Designing an antibody Fv against a fungal mannosyl-oligosaccharide glucosidase

The target, mannosyl-oligosaccharide glucosidase, has the sequence: MLSLLPPDSPHLGAILDLVRDPEHLWSPYGLRSLSASHPEYGQGENYWKGPIWVQMNYLVLGALHKKYAKEAGPYQEKAQQIYTELRKNVVDNVFKEYERTGYVWEQYDPNNGEGRRSHPFTGWTSLVTLIISEKY

The starting Fv, numbered sequentially along each chain, is: VH: QVQLQQPGAELVKPGASVKLSCKASGYTFTDYFMHWVKQRPGRGLEWIGRIYPKYGNTKYNEKFKSKATLTVDKPSSTAYMQLSSLTSEDSAVYYCARRDLSSPGGLKYWGQGTTVTVSS VL: QAVVTQESALTTSPGETVTLTCRSSTGAVTTNNFANWVQEKPDHLFTGLIGGTSNRAPGVPARFSGSLIGNKAALTITGAQTEDEAIYFCALLYNLIRVFGGGTKLTVL

Co-folded model of the target and the binder:
């Protein structure tokens, strides 16, 4: 979905602002699955209302790396900066939690980066190896 | 032109409550977080909390969670902070400040502040 | 709770370059702390200068720049002007929590 926008679209600029915003999607451990400004953030069972999912971050990183950081446009430099920082945050947290617990996890807590739910998890979190190798 | 208008002063008695206002103009009120900051002489700045006017949801510094209540009135584009059970420690200047999306985490626009004086 | 530390005072001269720093008690300042800088001029006149470590807010003069230097956030004024005499506060975000430093009084002589 993100990759469908032209590199000069003002909608791209608005989306990048939300991605990079610590009060919306940005956490030190990867992108939240729901904006921290949303009233449902962290509420109830909290499976999809804030926790970090590596597959969602993989798709965002792919769009930034393959398109918006490479194509000429008003947001090219911003997309590259976001890509570099987001990739580092996601990889560092998965690795930190693996060193701490011995596992990769189904999801990660946006408040402290700690692994949550299923472990050991062999599903989408293995995409971290493709994030490390920049293979999108 | 973004402006945040605050009354200049409030004189209140210990134990009372006060409701401080911050009237916003020059932008779409519901699109930006509003923050509140306390300043006492020689004590620097303390972040009290913020409210997202679009939904009214809040985040507070734990130190102020039982002292301050943040609300908004969307039709008047006004943010409010109520301070309860006032003591001399609450005598300070209180600012509203607006987030700027292009400088993430930054508070670009500030009100002139309301000086709250708690005295008997 | 994290403590944010700034120089208490600095003196510079018109035309000189001066750098103010912002240190975190929890470790190195990173881009995840979203270092931001505000200027206080006399009579409680506040304006934000920098957020996201290095992003100037709209209308802020180009002589103000933000960066990470070593383990600290930094505000650099390249070619200081007499009107830059003010108190400068940094703030660091710890996820959703904002913590201000004590402020640096900049004198321009």
């Amino acid at each position: 979905m993100l990759s469908l926008l032209p590199p000069d679209s003002p909608h791209l600029g608005a989306i990048l602002d939300l991605v990079r915003d610590p009060e919306h999607l940005w956490s030190p451990y990867g992108l939240r699955s729901l904006s921290a400004s949303h009233p449902e953030y962290g509420q109830g069972e909290n499976y999809w209302k804030g926790p970090i999912w590596v597959q969602m971050n993989y798709l965002v990183l792919g769009a930034l790396h393959k398109k918006y950081a490479k194509e000429a446009g008003p947001y090219q430099e911003k997309a590259q900066q976001i890509y570099t920082e987001l990739r580092k945050n996601v990889v560092d947290n998965v690795f930190k939690e693996y060193e701490r617990t011995g596992y990769v996890w189904e999801q990660y807590d946006p408040n402290n980066g700690e692994g949550r739910r299923s472990h050991p998890f062999t599903g989408w979190t293995s995409l971290v190896t493709l994030i490390i190798s920049e293979k999108y | 032109q973004v402006q945040l208008q605050q009354p200049g002063a409030e004189l209140v008695k210990p134990g009372a409550s006060v409701k401080l206002s911050c009237k916003a103009s020059g932008y779409t009120f519901t699109d930006y977080f509003m923050h509140w900051v306390k300043q006492r002489p020689g004590r620097g700045l303390e972040w009290i909390g913020r409210i997202y006017p679009k939904y009214g949801n809040t985040k507070y510094n734990e130190k102020f969670k039982s002292k301050a209540t943040l609300t908004v009135d969307k039709p008047s584009s006004t943010a409010y902070m109520q301070l309860s059970s006032l003591t001399s420690e609450d005598s300070a200047v209180y600012y509203c400040a607006r987030r700027d999306l292009s400088s993430p985490g930054g508070l670009k626009y500030w009100g002139q502040g309301t000086t709250v004086t708690v005295s008997s | 709770q994290a403590v944010v530390t700034q120089e208490s005072a600095l003196t510079t001269s018109p035309g000189e370059t001066v750098t103010l720093t912002c240190r975190s008690s929890t470790g190195a300042v990173t881009t995840n702390n979203f270092a931001n800088w505000v200027q206080e001029k006399p009579d409680h006149l506040f304006t934000g200068l920098i957020g996201g470590t290095s992003n100037r807010a709209p209308g802020v003069p180009a002589r103000f720049s933000g960066s990470l230097i070593g383990n600290k956030a930094a505000l650099t004024i390249t070619g200081a002007q007499t009107e830059d005499e003010a108190i400068y506060f940094c703030a660091l975000l710890y996820n959703l929590i904002r913590v201000f430093g004590g402020g640096t009084k900049l004198t321009v002589l």

All structures here are modeled, so every effect on binding is a prediction, not a measurement.

The first step, VH Y55V + VL N32Y, is predicted to shift binding very unfavorably. Originally, VH Y55 in CDR-H2 rests on target P39, while VL N32 in CDR-L1 hydrogen-bonds to target W26 and N89 and lies against P28. The variant cannot be placed reliably on the target, so its contacts offer no explanation. The starting Fv remains the working design.

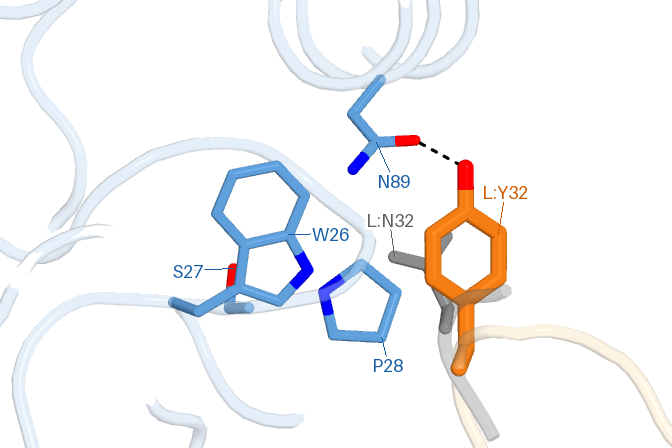
VL N32Y is shown near target W26, P28 and N89, with the old side chain gray, the new one orange and target residues blue. Each close-up shows one of several predicted models, with close polar atoms joined by dashes; a bond that most other predictions lack is treated as absent in the text.

With VL N32Y + VL N95S, the modeled binder appears to bind far less tightly. VL Y32 touches target P28 and N89 but loses asparagine's hydrogen bonds. In CDR-L3, VL S95 keeps a hydrogen bond to the target N111 backbone but loses those to R32 and the P110 backbone. The shared N32Y is a suspect in both steps, perhaps because a ring cannot replace a compact amide. Neither change is kept.

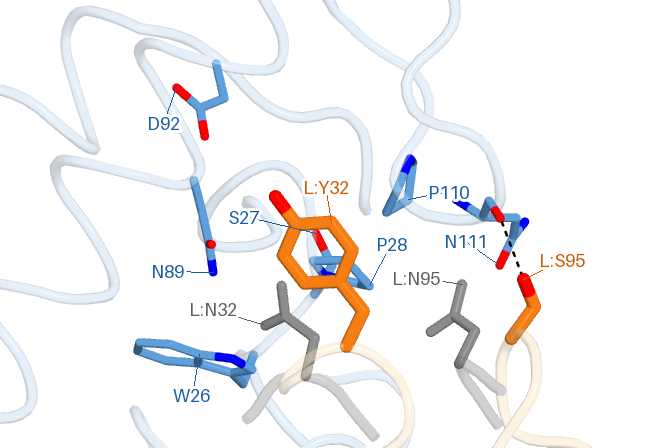
VL N32Y + VL N95S are shown with target W26, P28, N89, P110 and N111.

Next is VH L101T + VH K108F + VL R98W, which is predicted to outperform the working design. In CDR-H3, VH 101 only grazes target D17 and D21 before and after, and VH 108 makes no lasting contact. In CDR-L3, VL W98 hydrogen-bonds to target E23, where arginine had no steady partner. An indole NH suits a carboxylate and may explain the gain, though its contribution is not isolated. All three changes are carried forward.

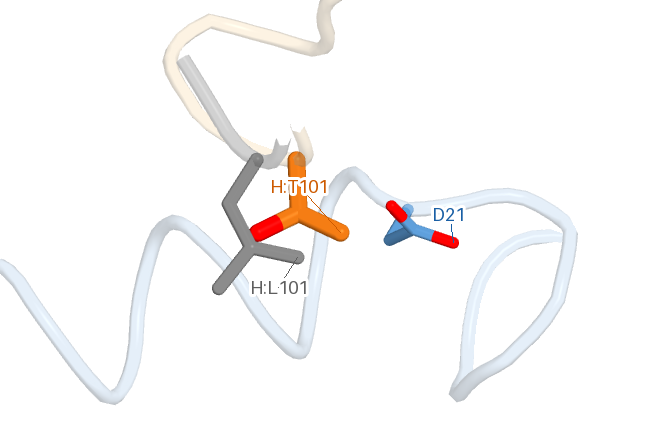
VH L101T is shown beside target D21.

For the VH F33T + VH Y55V variant, the interface is predicted to bind about as well. In CDR-H1, VH F33 lies against target E23, H24 and S37; threonine reaches only E23 but adds a hydrogen bond, possibly offsetting the lost packing. VH V55 still meets target P39, which casts further suspicion on VL N32Y in the first step. The working design is unchanged.

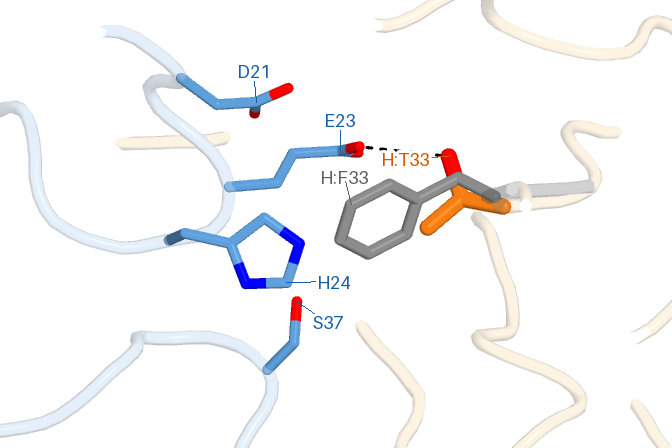
VH F33T is shown with target D21, E23, H24 and S37.

In the model, VH T101G + VL N32D + VL F34Y seems unfavorable to binding. VH 101 stays at the margin. In CDR-L1, VL Y34 gains hydrogen bonds to target R20 and W26 but loses phenylalanine's packing against W26. VL D32 keeps target P28 while losing the bonds to W26 and N89, a loss the new hydroxyl may not repay. The changes are dropped.

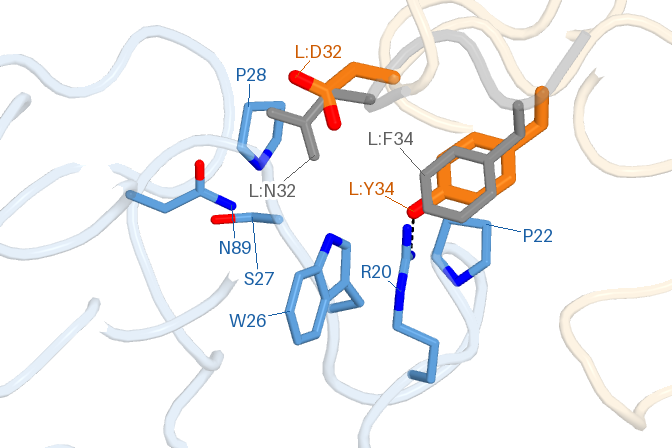
VL F34Y + VL N32D are shown with target R20, P22, W26, P28 and N89.

For this binder, VH P104S + VL A35P is predicted to help binding. In CDR-H3, VH S104 only brushes target R20, where proline had packed, and VL 35 in CDR-L1 has no steady contact either way. VH N57 regains a hydrogen bond to the target S37 backbone, but VH R99 loses its salt bridge to target E23. These contacts do not explain the gain; moving prolines may reshape the loops. Both changes join the working design.

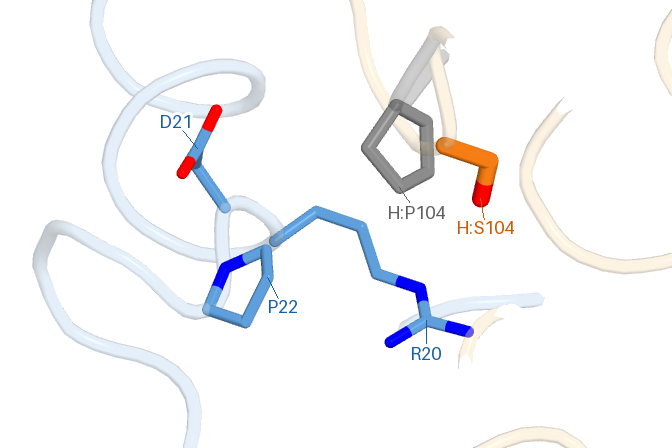
VH P104S is shown beside target R20, D21 and P22.

Placed in the working design, VH Y52K + VL L93I shifts predicted binding favorably. In CDR-H2, VH K52 largely gives up tyrosine's contact with target H24 and S37. In CDR-L3, VL I93 keeps target P22 and adds E23, so its branching may fit this loop better. VH R99 recovers its salt bridge to target E23, while VH R50 trades its own for a hydrogen bond to the target A36 backbone. Both changes are kept.

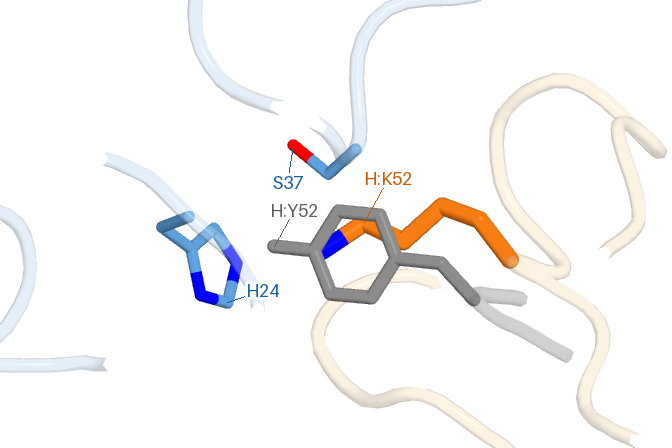
VH Y52K is shown with target H24 and S37.

With VL I93L + VL N95G, the modeled binder appears to bind less tightly. VL L93 retains target P22 but loses E23, and VL G95 has no side chain to rest against target N111. Either loss could matter, and the return of the salt bridge from VH R50 to target E23 apparently does not compensate. The pair is set aside.

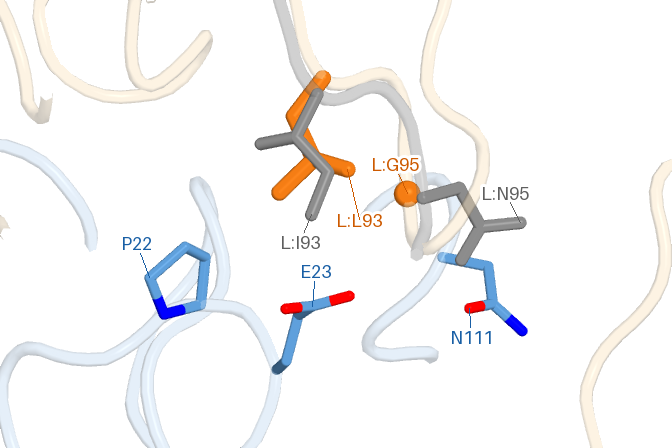
VL I93L + VL N95G are shown with target P22, E23 and N111.

The next variant, VH F33Y + VH R99T, is predicted to underperform the working design by a wide margin. VH Y33 gains hydrogen bonds to target D21 and H24, but VH T99 in CDR-H3 loses arginine's salt bridges to target D21 and E23. The pose shifts and CDR-H2 loses contacts with target A36, S37 and P39. Removing a positive charge from this acidic patch is the likelier cause. Neither change is kept.

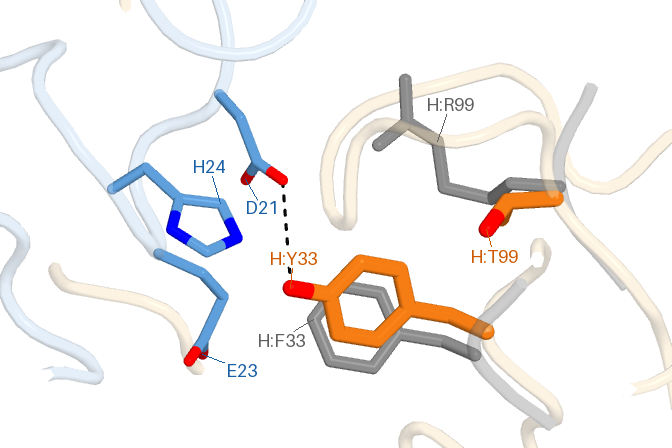
VH F33Y + VH R99T are shown near target D21, E23 and H24, with the old binder laid onto the new pose.

For the VH T101G + VL N32D variant, the interface is predicted to bind worse. VL D32 keeps the hydrogen bonds to target W26 and N89 this time, but puts a negative charge near target E85. VH G101 only grazes target D17. Charge repulsion is plausible, though these two changes always appear together and glycine could also loosen CDR-H3. The working design stands.

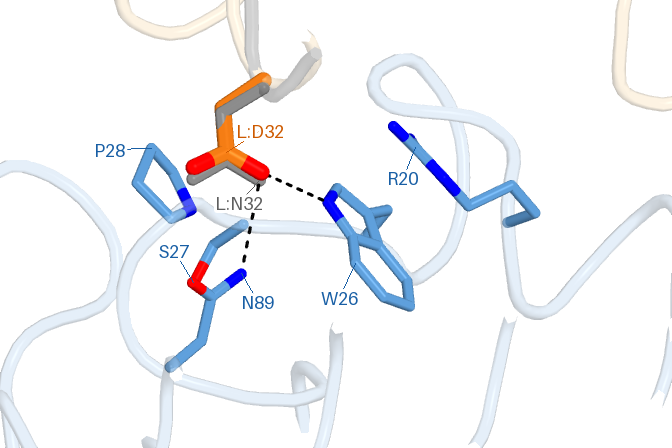
VL N32D is shown with target R20, W26, P28 and N89.

The model suggests that VH Y55K + VL I93Y is strongly unfavorable to binding. VH K55 still lies against target P39. VL Y93 touches target P22 and hydrogen-bonds to its backbone, but loses E23, and VL W98 also stops packing against that glutamate. The larger ring may disturb the fit of CDR-L3. Both changes are dropped.

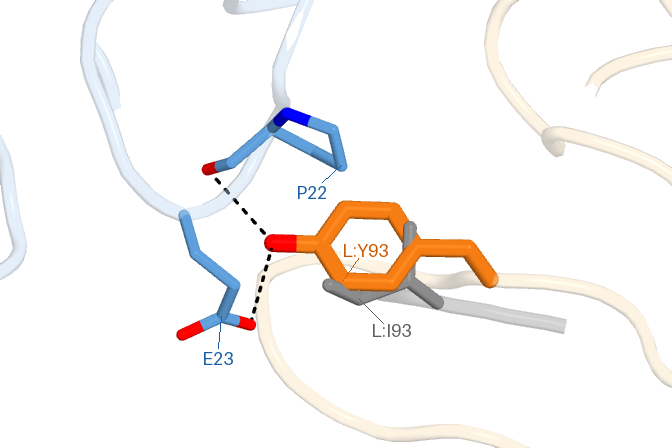
VL I93Y is shown with target P22 and E23.

For this binder, VH T101L + VL I93V is predicted to hinder binding. VH L101 gains contact with target H24, while VL V93 loses steady contact with target P22 and E23. Valine branches like isoleucine but is a carbon shorter, so reach may matter as well as shape. Neither change is carried forward.

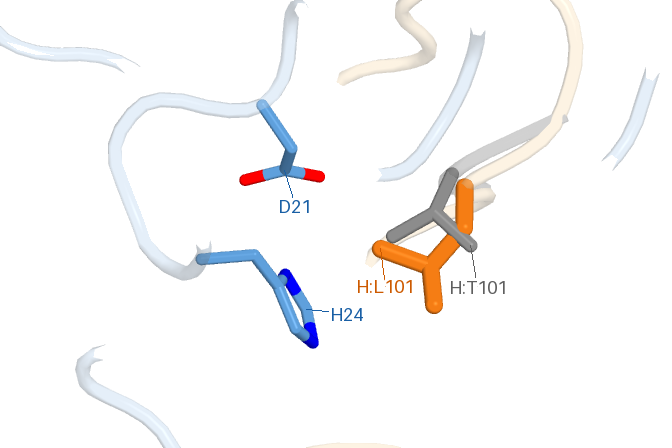
VH T101L is shown with target D21 and H24.

Placed in the working design, VH F33L + VH N57D + VL N32F shifts predicted binding very unfavorably. VH L33 keeps only slight contact with target E23 and S37. In CDR-H2, VH D57 touches target H38 and P39 but loses the hydrogen bond to the S37 backbone, whose carbonyl would need a donor. VL F32 spreads over target W26, S27, P28 and N89 without asparagine's hydrogen bonds. Any of these losses could contribute, and the changes are discarded.

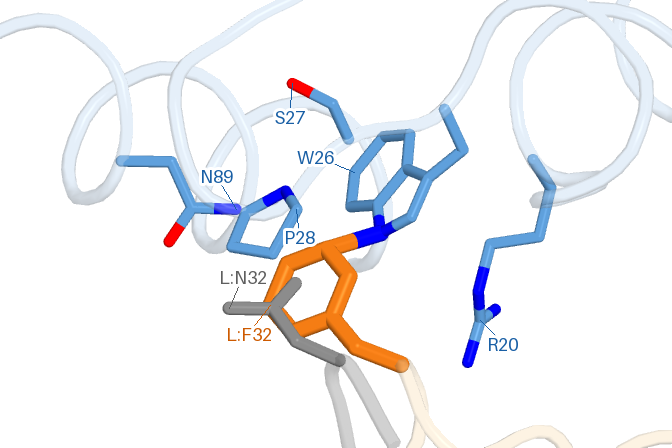
VL N32F is shown with target W26, S27, P28 and N89.

With VH S103E + VL W98H, the modeled binder appears to bind far less tightly. In CDR-H3, VH E103 keeps its backbone hydrogen bond to target D17 and gains a salt bridge to target K78, but brings like charge close to D17. The smaller VL H98 loses tryptophan's hydrogen bond and packing with target E23, and VH R99 loses its bridge there. Repulsion and a weaker hold on E23 may both count. The working design is unchanged.

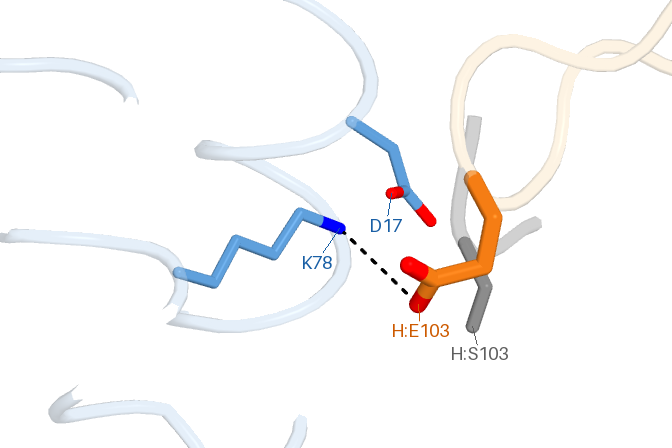
VH S103E is shown with target D17 and K78.

Next is VH R50L + VL F34V, which is predicted to underperform the working design. In CDR-H2, VH L50 cannot supply arginine's hydrogen bond to the target A36 backbone and only skims E23. VL V34 still meets target P22, but VL I93 and W98 stop packing against target E23. The smaller side chains may support this region less well. The pair is not kept.

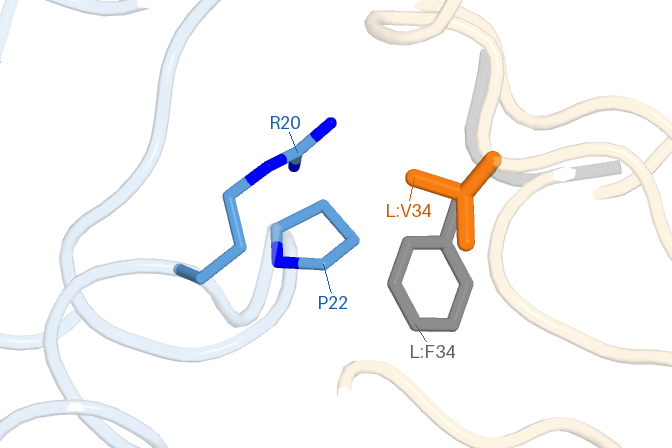
VL F34V is shown with target R20 and P22.

For the VH R50F + VH N57V variant, the interface is predicted to bind worse. VH F50 lies against target E23, and VH V57 against target S37 and P39, but the hydrogen bonds to the A36 and S37 backbone are gone. Nonpolar contact seems a poor substitute for donors along this loop. Both changes are dropped.

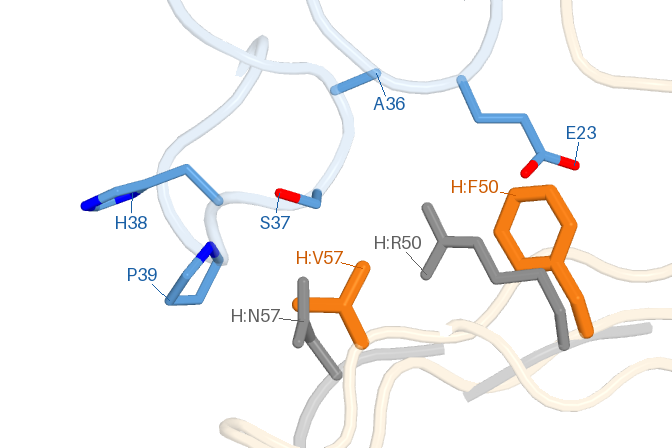
VH N57V + VH R50F are shown with target E23, A36, S37, H38 and P39.

The best design overall carries VH Y52K + L101T + P104S + K108F and VL A35P + L93I + R98W. Its interface is modeled with confidence, and it is predicted to bind far better than the starting Fv.

Its sequence is: VH: QVQLQQPGAELVKPGASVKLSCKASGYTFTDYFMHWVKQRPGRGLEWIGRIKPKYGNTKYNEKFKSKATLTVDKPSSTAYMQLSSLTSEDSAVYYCARRDTSSSGGLFYWGQGTTVTVSS VL: QAVVTQESALTTSPGETVTLTCRSSTGAVTTNNFPNWVQEKPDHLFTGLIGGTSNRAPGVPARFSGSLIGNKAALTITGAQTEDEAIYFCALIYNLIWVFGGGTKLTVL

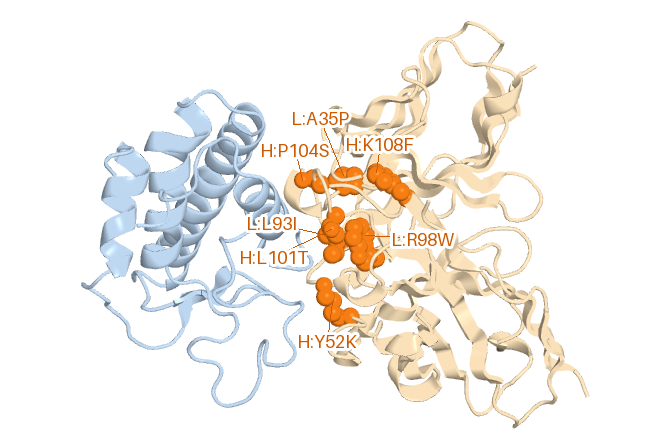
The final complex is shown with the target pale blue, the binder pale orange and the changed side chains as orange spheres.

The predictions favor a binder built around the target's acidic D21–E23 loop, although every step combines changes, so each preference is an inference. VH R99 supplies positive charge to target D21 and E23, VL W98 offers E23 a hydrogen-bond donor on a broad ring, and VL I93 fits against P22 and E23. VL F34 adds nonpolar contact with target P22. VH F33 covers target E23, H24 and S37, though threonine there, paired with valine at VH 55, is tolerated.

Around this center, the predictions favor polar side chains: a neutral amide at VL 32 for target W26 and N89, donors at VH 50 and 57 for the target A36 and S37 backbone, and a small, uncharged residue at VH 103 beside target D17. They disfavor rings at VL 32, leucine, valine or tyrosine at VL 93, nonpolar replacements for the arginine at VH 50, loss of charge at VH 99, and acidic side chains near target D17 or E85.